# Mutations in a nanobody against a glutamine amidotransferase domain-containing protein

The target was a glutamine amidotransferase domain-containing protein from Actinomycetes.

Target sequence: MIPVAVTQRIVVDPVTGEIRLALDVRWARFLAAAGLIPVPLPLEAALARQVMRAAGCAGLLLTGGNDLGEVPERDELELSLLAAALARRLPVLGVCRGMQLILSAFGGVLQKVEGHVGVQHRLADGRVVNSYHNWGAVEAPREFTVTARHEGVVEAIRHRVAPVVGTMWHPERTDPFDPADLALFTELFRSSDESRHPGRGAWFAHGRPHVGPAEVPAGDRREDSA

Starting nanobody: EVQLVESGGGLVQPGGSLRLSCAASGRGFSLYRLAWYRQAPGKGRELVAGITLVGVPYYADSVKGRFTISRDNAKNTLYLQMNSLRPEDTAVYYCAARSISQVSGPVWDEAGFQYWGQGTLVTVSS

Co-folded model of the target and the binder:
Amino acid sequence: MIPVAVTQRIVVDPVTGEIRLALDVRWARFLAAAGLIPVPLPLEAALARQVMRAAGCAGLLLTGGNDLGEVPERDELELSLLAAALARRLPVLGVCRGMQLILSAFGGVLQKVEGHVGVQHRLADGRVVNSYHNWGAVEAPREFTVTARHEGVVEAIRHRVAPVVGTMWHPERTDPFDPADLALFTELFRSSDESRHPGRGAWFAHGRPHVGPAEVPAGDRREDSA
Amino acid sequence: EVQLVESGGGLVQPGGSLRLSCAASGRGFSLYRLAWYRQAPGKGRELVAGITLVGVPYYADSVKGRFTISRDNAKNTLYLQMNSLRPEDTAVYYCAARSISQVSGPVWDEAGFQYWGQGTLVTVSS
């Protein structure tokens, strides 16, 4: 099974004020069904990157929860991790809030949407997906293809070049798990893990992997300094 | 919230170069879209260049190929490298910041920017 770094929501105990990181238990079940191992990340960016490196994470999953702007520390962590992943061509999948973070990072604009919490949406391909979001976009930055819409609101995206994908629905909350969602995760993270571990041939033939130095966008050189 | 202070303005001959800096203080610099705007005497404020949270730049047609926007999140600083300056580039240049947005409208619309510096004057004189 392939390790995938997973960001967590921040929960504040209403009685004690204690700050906790939380991950819906259905994420571990969903990821295991896709042949993936969740590696929950700490809030501190440098430590989170160390965890990802130590575990050999094949990608990054940005989970739902806290609205953007609500918890600046989580926003800072996730933007730092996204920038690092883009620089390394590490796959990224954003779910709900995670997709909104990706859109915002590339210059997209969110707005409040009505009727998208606790409902189901029918997509153009006939799939019915859940919806639990108060914020949405009506267009995506030019770097992305919109892969799903509902009533003018962007529900899924795919980056034209980088291995970056987003959905507004929660695949972990579907019972049974949708085979299309499982396939998306396996294709994104398992195929890219094989590319990321190039010990086959290239490593041994030349002493290091072939990595094109011009592949790093200007923004990637900023690293995760946030 | 963030406070923005521009520097590096001055007098320069046509064809010359100048580098503007915008120092930010406060929290969360990396969480802002950043832009340079300028206002020539008697004119409205106009976008010069913008940069996304992941470093994707955008330029007004009038400066494309001559100006380069960049950001250094470690130093909380936004830059504008201005080359091949022309008299029509004479203006007060403003640094602006827009949070990871929950406000409607075009991403580089002036109305969406919440925080502004006080400006630095650039004069390009023949």

Every structure and effect reported here came from computational prediction of the interface, not from measurement.

## V to I at position 56, S to R at 99, Q to K at 102, V to D at 103

In the starting baseline, CDR2's V56 and CDR3's V103 only grazed the target, S99 lacked steady contact, and Q102 hydrogen-bonded to target L68 and lay against W135. Set against it, the mutant proved superior in predicted binding and became the baseline.

I56 packed against target F106 and E143, R99 brushed the surface, K102 formed a salt bridge with target D67, and D103 bonded backbone to backbone with target L110. Charge pairing and added burial plausibly helped, though neither was isolated.

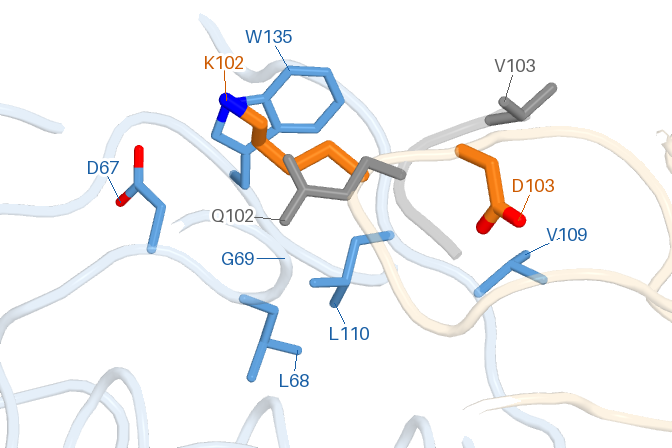
Q to K at position 102 and V to D at 103 (old gray, new orange), with target D67, L110 and W135 (blue). The close-ups each come from a single predicted structure, whose polar contacts are dashed; the text counts only contacts that most of the models share.

## G to A at position 28, L to I at 53

G28 in CDR1 skimmed target E76, while L53 in CDR2 rested against target L79 and A105. Were these mutations adopted, the prediction indicated, the target would be held about equally tightly, so the baseline stayed.

A28 packed against target E76 and I53 kept leucine's contacts. The pose shifted, trading one CDR3 backbone bond for another, perhaps evenly.

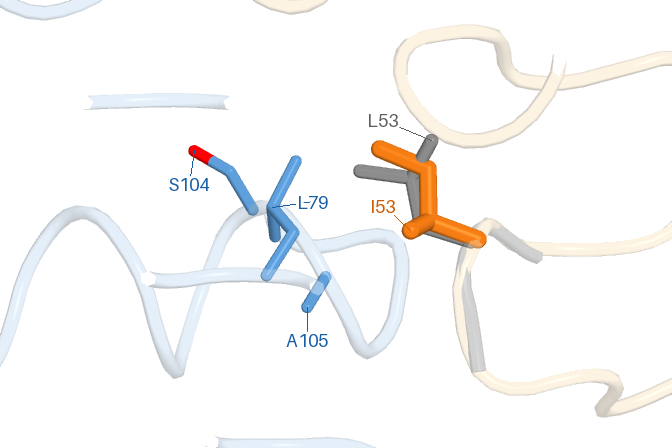
L to I at position 53, with target L79 and A105.

## R to I at position 98, K to E at 102, D to F at 103, V to I at 107

In CDR3, R98 grazed target V109, while K102, D103 and V107 engaged target D67, L110 and G107, respectively. When the mutations were introduced, predicted binding declined, and they were dropped.

I107 retained its contact, but I98 and E102 had no steady partner and F103 lost the backbone bond. Glutamate was probably repelled by the target's acidic D67.

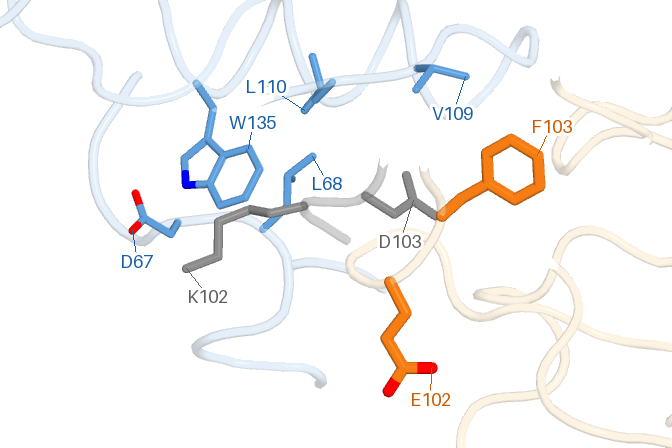
K to E at position 102 and D to F at 103, with target D67, L110 and W135.

## I to L at position 100

I100 in CDR3 lay against target L68 and S104. Relative to the baseline, leucine strengthened the modelled association and was kept.

L100 packed against target D75, and K102 added packing against target D67, although D103 lost its backbone bond. Moving the side-chain branch away from the backbone may have improved the fit.

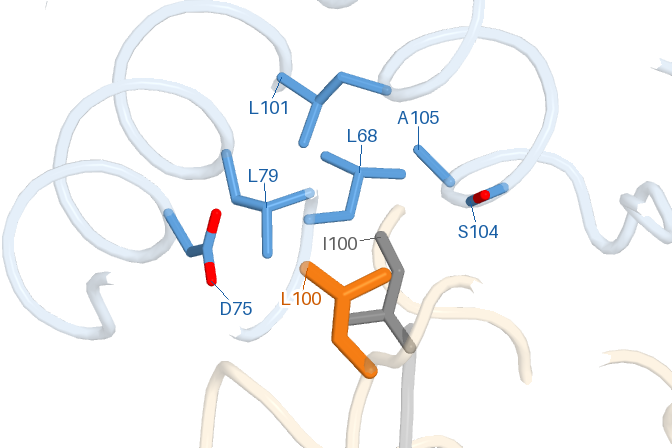
I to L at position 100, with target L68, D75 and S104.

## V to W at position 54

V54 in CDR2 nestled among target L86, A105 and F106. With tryptophan in place, predicted engagement was far worse than the baseline's, and valine stayed.

The mutant could not be placed reliably, leaving its contacts unknown. The indole ring was probably too large for this hydrophobic site.

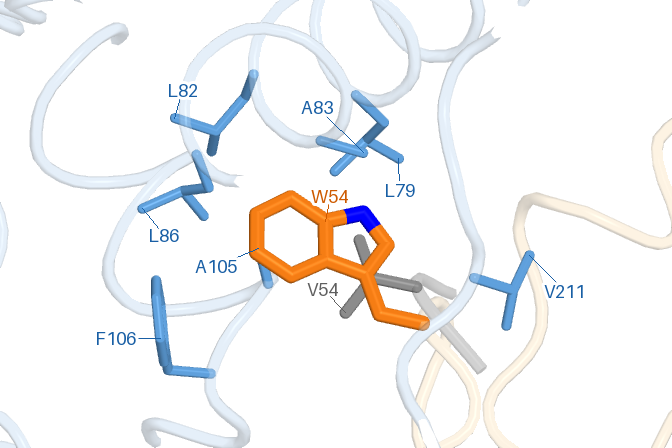
V to W at position 54, with target L86, A105 and F106.

## I to N at position 56, Y to E at 58, S to V at 101, P to L at 106

In CDR2, I56 met target F106 and Y58 had no steady partner; CDR3's S101 and P106 brushed target L68 and V109. Carrying these mutations, the binder fell in predicted affinity, so they were discarded.

N56 hydrogen-bonded to target E143, E58 paired with target R142, and V101 packed against target L68. These gains may not have repaid the lost hydrophobic packing at position 56 or binder T52's lost bond to target A105.

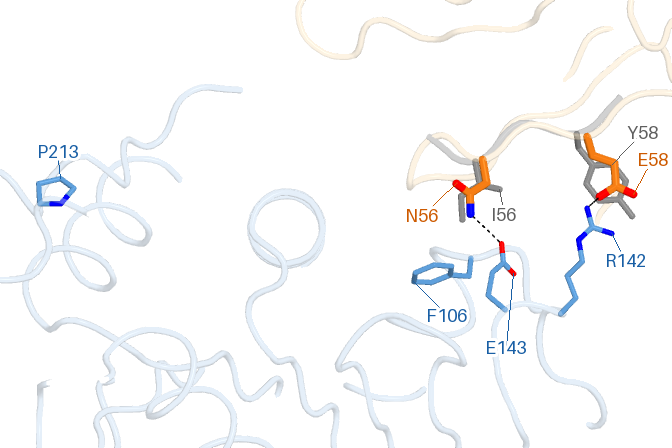
I to N at position 56 and Y to E at 58, with target F106, R142 and E143.

## S to F at position 30, S to T at 101, S to R at 104, P to I at 106

CDR1's S30 skimmed target E76 and L79. In CDR3, S104 packed against target Q111, while S101 and P106 made glancing contacts. Compared with the baseline, the mutant was far inferior in predicted binding and was set aside.

No dependable pose emerged. Enlarging three serines may have crowded the interface, but no single cause could be identified.

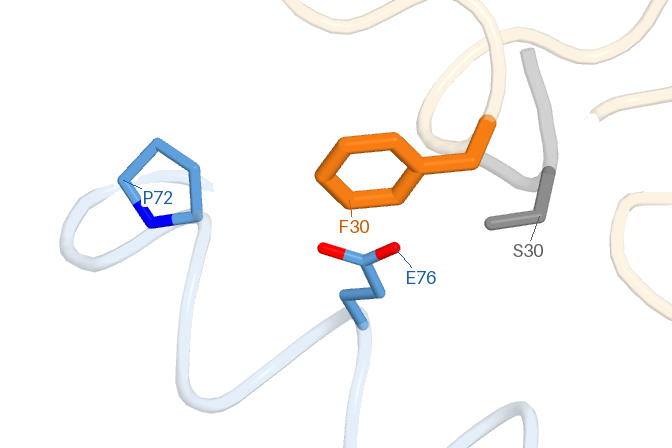
S to F at position 30, with target P72 and E76.

## L to V at position 53, D to R at 103

Binder L53 rested against target L79 and A105, and D103 grazed target L110 and W135. If adopted, this pair was expected to hold the target far more weakly, so the baseline stood.

The pose was too uncertain to yield contacts. Valine's shorter reach, the charge reversal or both could have been responsible.

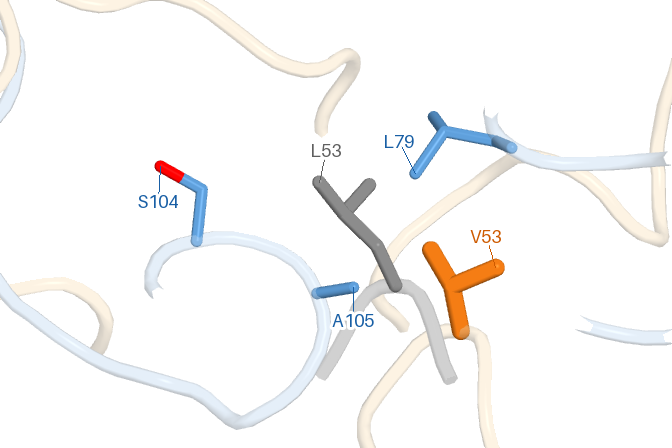
L to V at position 53, with target L79 and A105.

## V to P at position 107

V107 in CDR3 lay against target G107. When proline was introduced, predicted binding held roughly steady, and valine was retained.

P107 touched the target only lightly, but K102 gained a backbone bond to target L68 and D103 packed against target W135, possibly compensating.

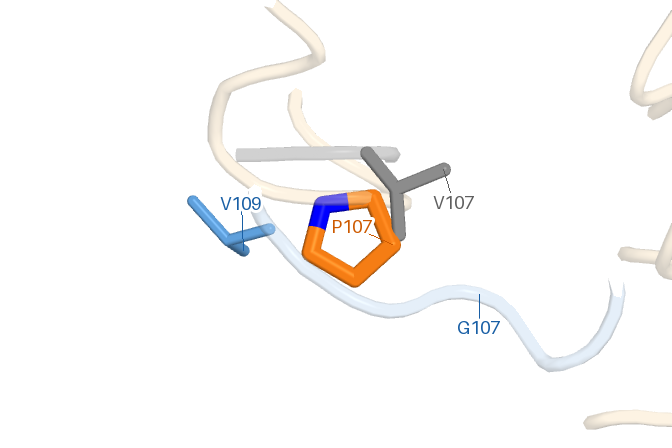
V to P at position 107, with target G107 and V109.

## Y to H at position 58, G to S at 112

Neither CDR2's Y58 nor CDR3's G112 touched the target consistently. Relative to the baseline, the pair strengthened the predicted association and was carried forward.

The new residues also lacked steady contacts, so any effect was presumably indirect. Elsewhere, K102 gained a backbone bond to target L68 and D103 met target W135, while binder S104 left target Q111.

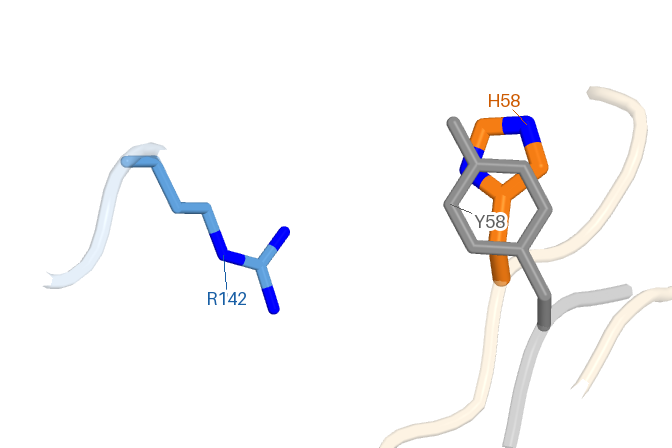
Y to H at position 58, with target R142.

## R to L at position 98, D to E at 103, P to R at 106, E to L at 110

Within CDR3, D103 lay against target W135, P106 brushed target V109, and R98 and E110 had no steady partners. With the mutations in place, modelled engagement roughly matched that of the baseline, which stayed.

The replacements reproduced those contacts, suggesting tolerance at the interface's edge.

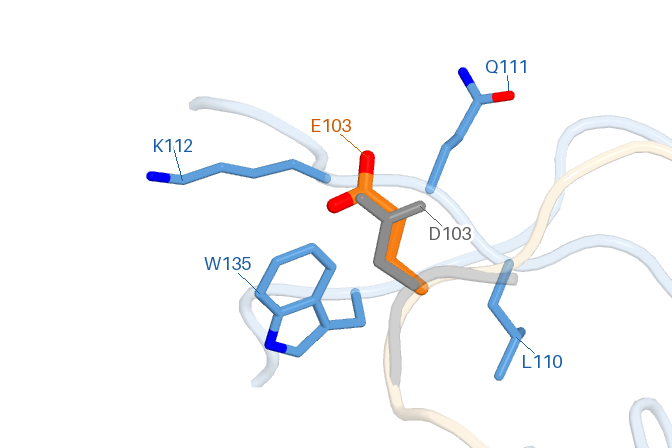
D to E at position 103, with target L110 and W135.

## L to I at position 31, G to L at 55, P to A at 57, D to A at 103

CDR1's L31 covered target P72, D75 and E76, and D103 met target W135. In CDR2, G55 grazed target P217 and P57 lacked steady contact. With these mutations, the binder's predicted affinity fell sharply, and they were rejected.

I31 exchanged target P72 for L79, L55 reached target R222, and A103 kept its contact. Binder T52 lost its hold on target A105 and F106, perhaps because replacing glycine and proline reshaped CDR2.

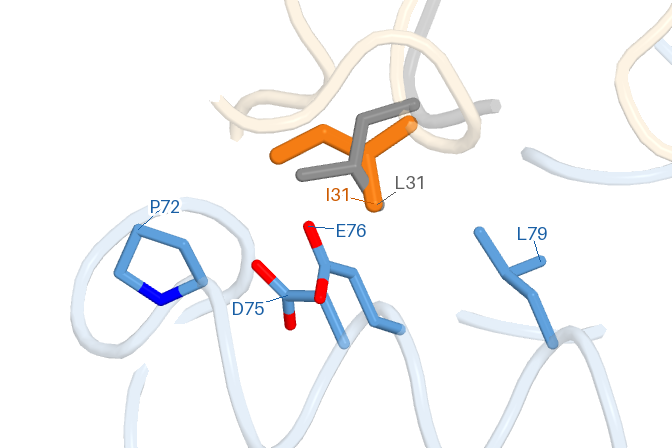
L to I at position 31, with target P72, D75, E76 and L79.

## W to F at position 108, D to K at 109

Neither CDR3 residue had a steady target contact. Set against the baseline, the mutant showed superior computed binding and replaced it.

F108 and K109 also stayed off the interface, but binder S104 now packed against target V109 and L110, suggesting that the loop had settled differently.

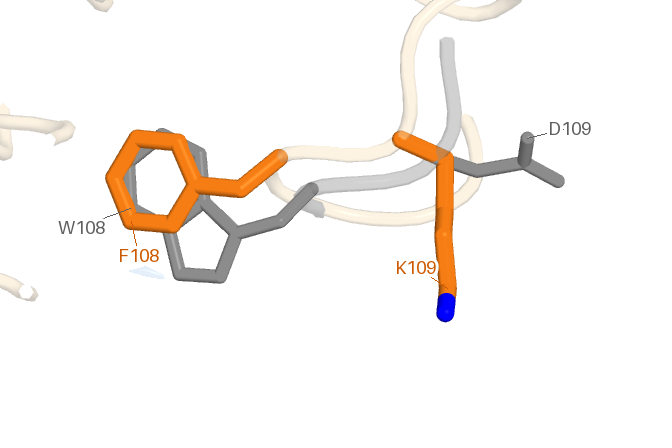
W to F at position 108 and D to K at 109, with no target residue close enough to draw.

## G to K at position 28, L to V at 100

Binder G28 skimmed target E76, and L100 packed against target L68 and D75. Had these mutations been adopted, the predicted hold on the target would have been far weaker; the baseline remained.

K28 formed a salt bridge with target E76, but V100 lost target L68 and binder L31 lost target P72. The ion pair apparently could not replace that nonpolar packing.

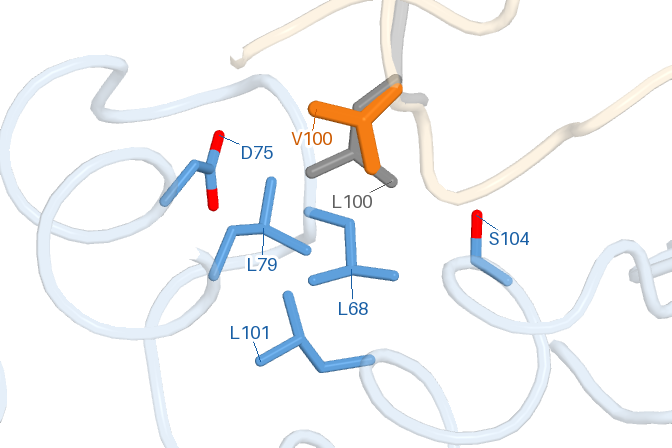
L to V at position 100, with target L68 and D75.

## R to G at position 33, L to V at 53

CDR1's R33 grazed target G108, while L53 packed against target L79 and A105 and bonded to the latter's backbone. When both mutations were introduced, predicted binding declined steeply, and neither was kept.

G33 had no steady contact. V53 still packed, but both it and V54 lost their backbone bonds to target A105. Valine here had twice accompanied a large loss, implicating it without isolating it.

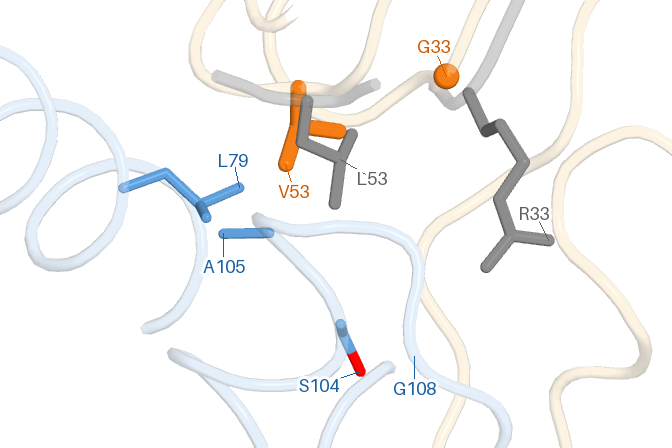
L to V at position 53 and R to G at 33, with target L79, A105 and G108.

## L to Y at position 100, S to A at 101, K to H at 102, G to Q at 105

In CDR3, L100 met target L68 and D75, K102 engaged target D67, L68 and W135, and S101 and G105 made light contacts. Relative to the baseline, the mutations greatly weakened the predicted association and were dropped.

Y100 hydrogen-bonded to target G69 and D75, while binder R99 lost its bond to that glycine. H102 packed against the target but lacked lysine's salt bridge and backbone bond, probably a costly exchange.

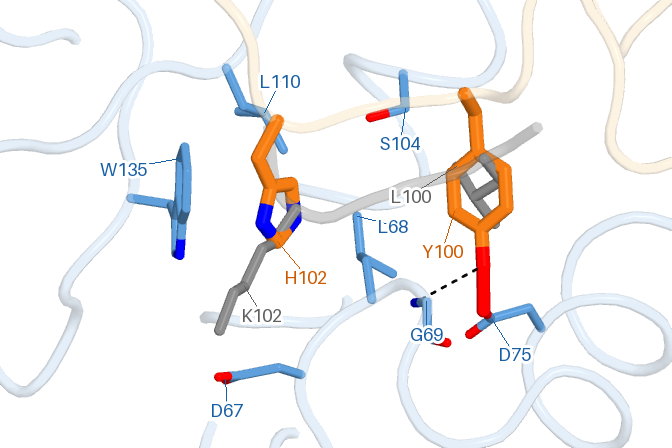
L to Y at position 100 and K to H at 102, with target D67, G69, D75 and W135.

## The final design and what the predictions favored

The best design combined I56, H58, R99, L100, K102, D103, F108, K109 and S112. Its interface was confidently modelled, and its predicted binding far exceeded that of the starting nanobody.

Final sequence: EVQLVESGGGLVQPGGSLRLSCAASGRGFSLYRLAWYRQAPGKGRELVAGITLVGIPHYADSVKGRFTISRDNAKNTLYLQMNSLRPEDTAVYYCAARRLSKDSGPVFKEASFQYWGQGTLVTVSS

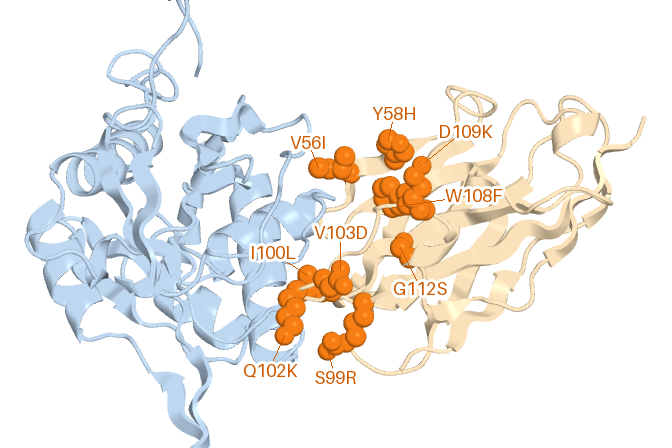
The final complex, with the target pale blue, the binder pale orange and the mutated side chains as orange spheres.

The predictions favored a CDR2 whose T52, L53 and V54 hydrogen-bonded to the backbone of target A105 amid hydrophobic packing. This suited leucine or isoleucine at position 53, compact valine at 54 and isoleucine at 56. Binder leucines 31 and 100 covered the helix around target D75. In CDR3, the preferred pattern also included lysine at 102 facing target D67, either acidic residue at 103, and serine at 104 against target V109 and L110. Some mutations outside the interface helped as well.

The clearest thing to avoid was tryptophan's bulk at position 54. Valine at 53 or 100, replacement of K102 and changes to G55 and P57 were also disfavored, though only ever tested alongside other mutations. New salt bridges did not rescue predicted binding when hydrophobic packing was lost.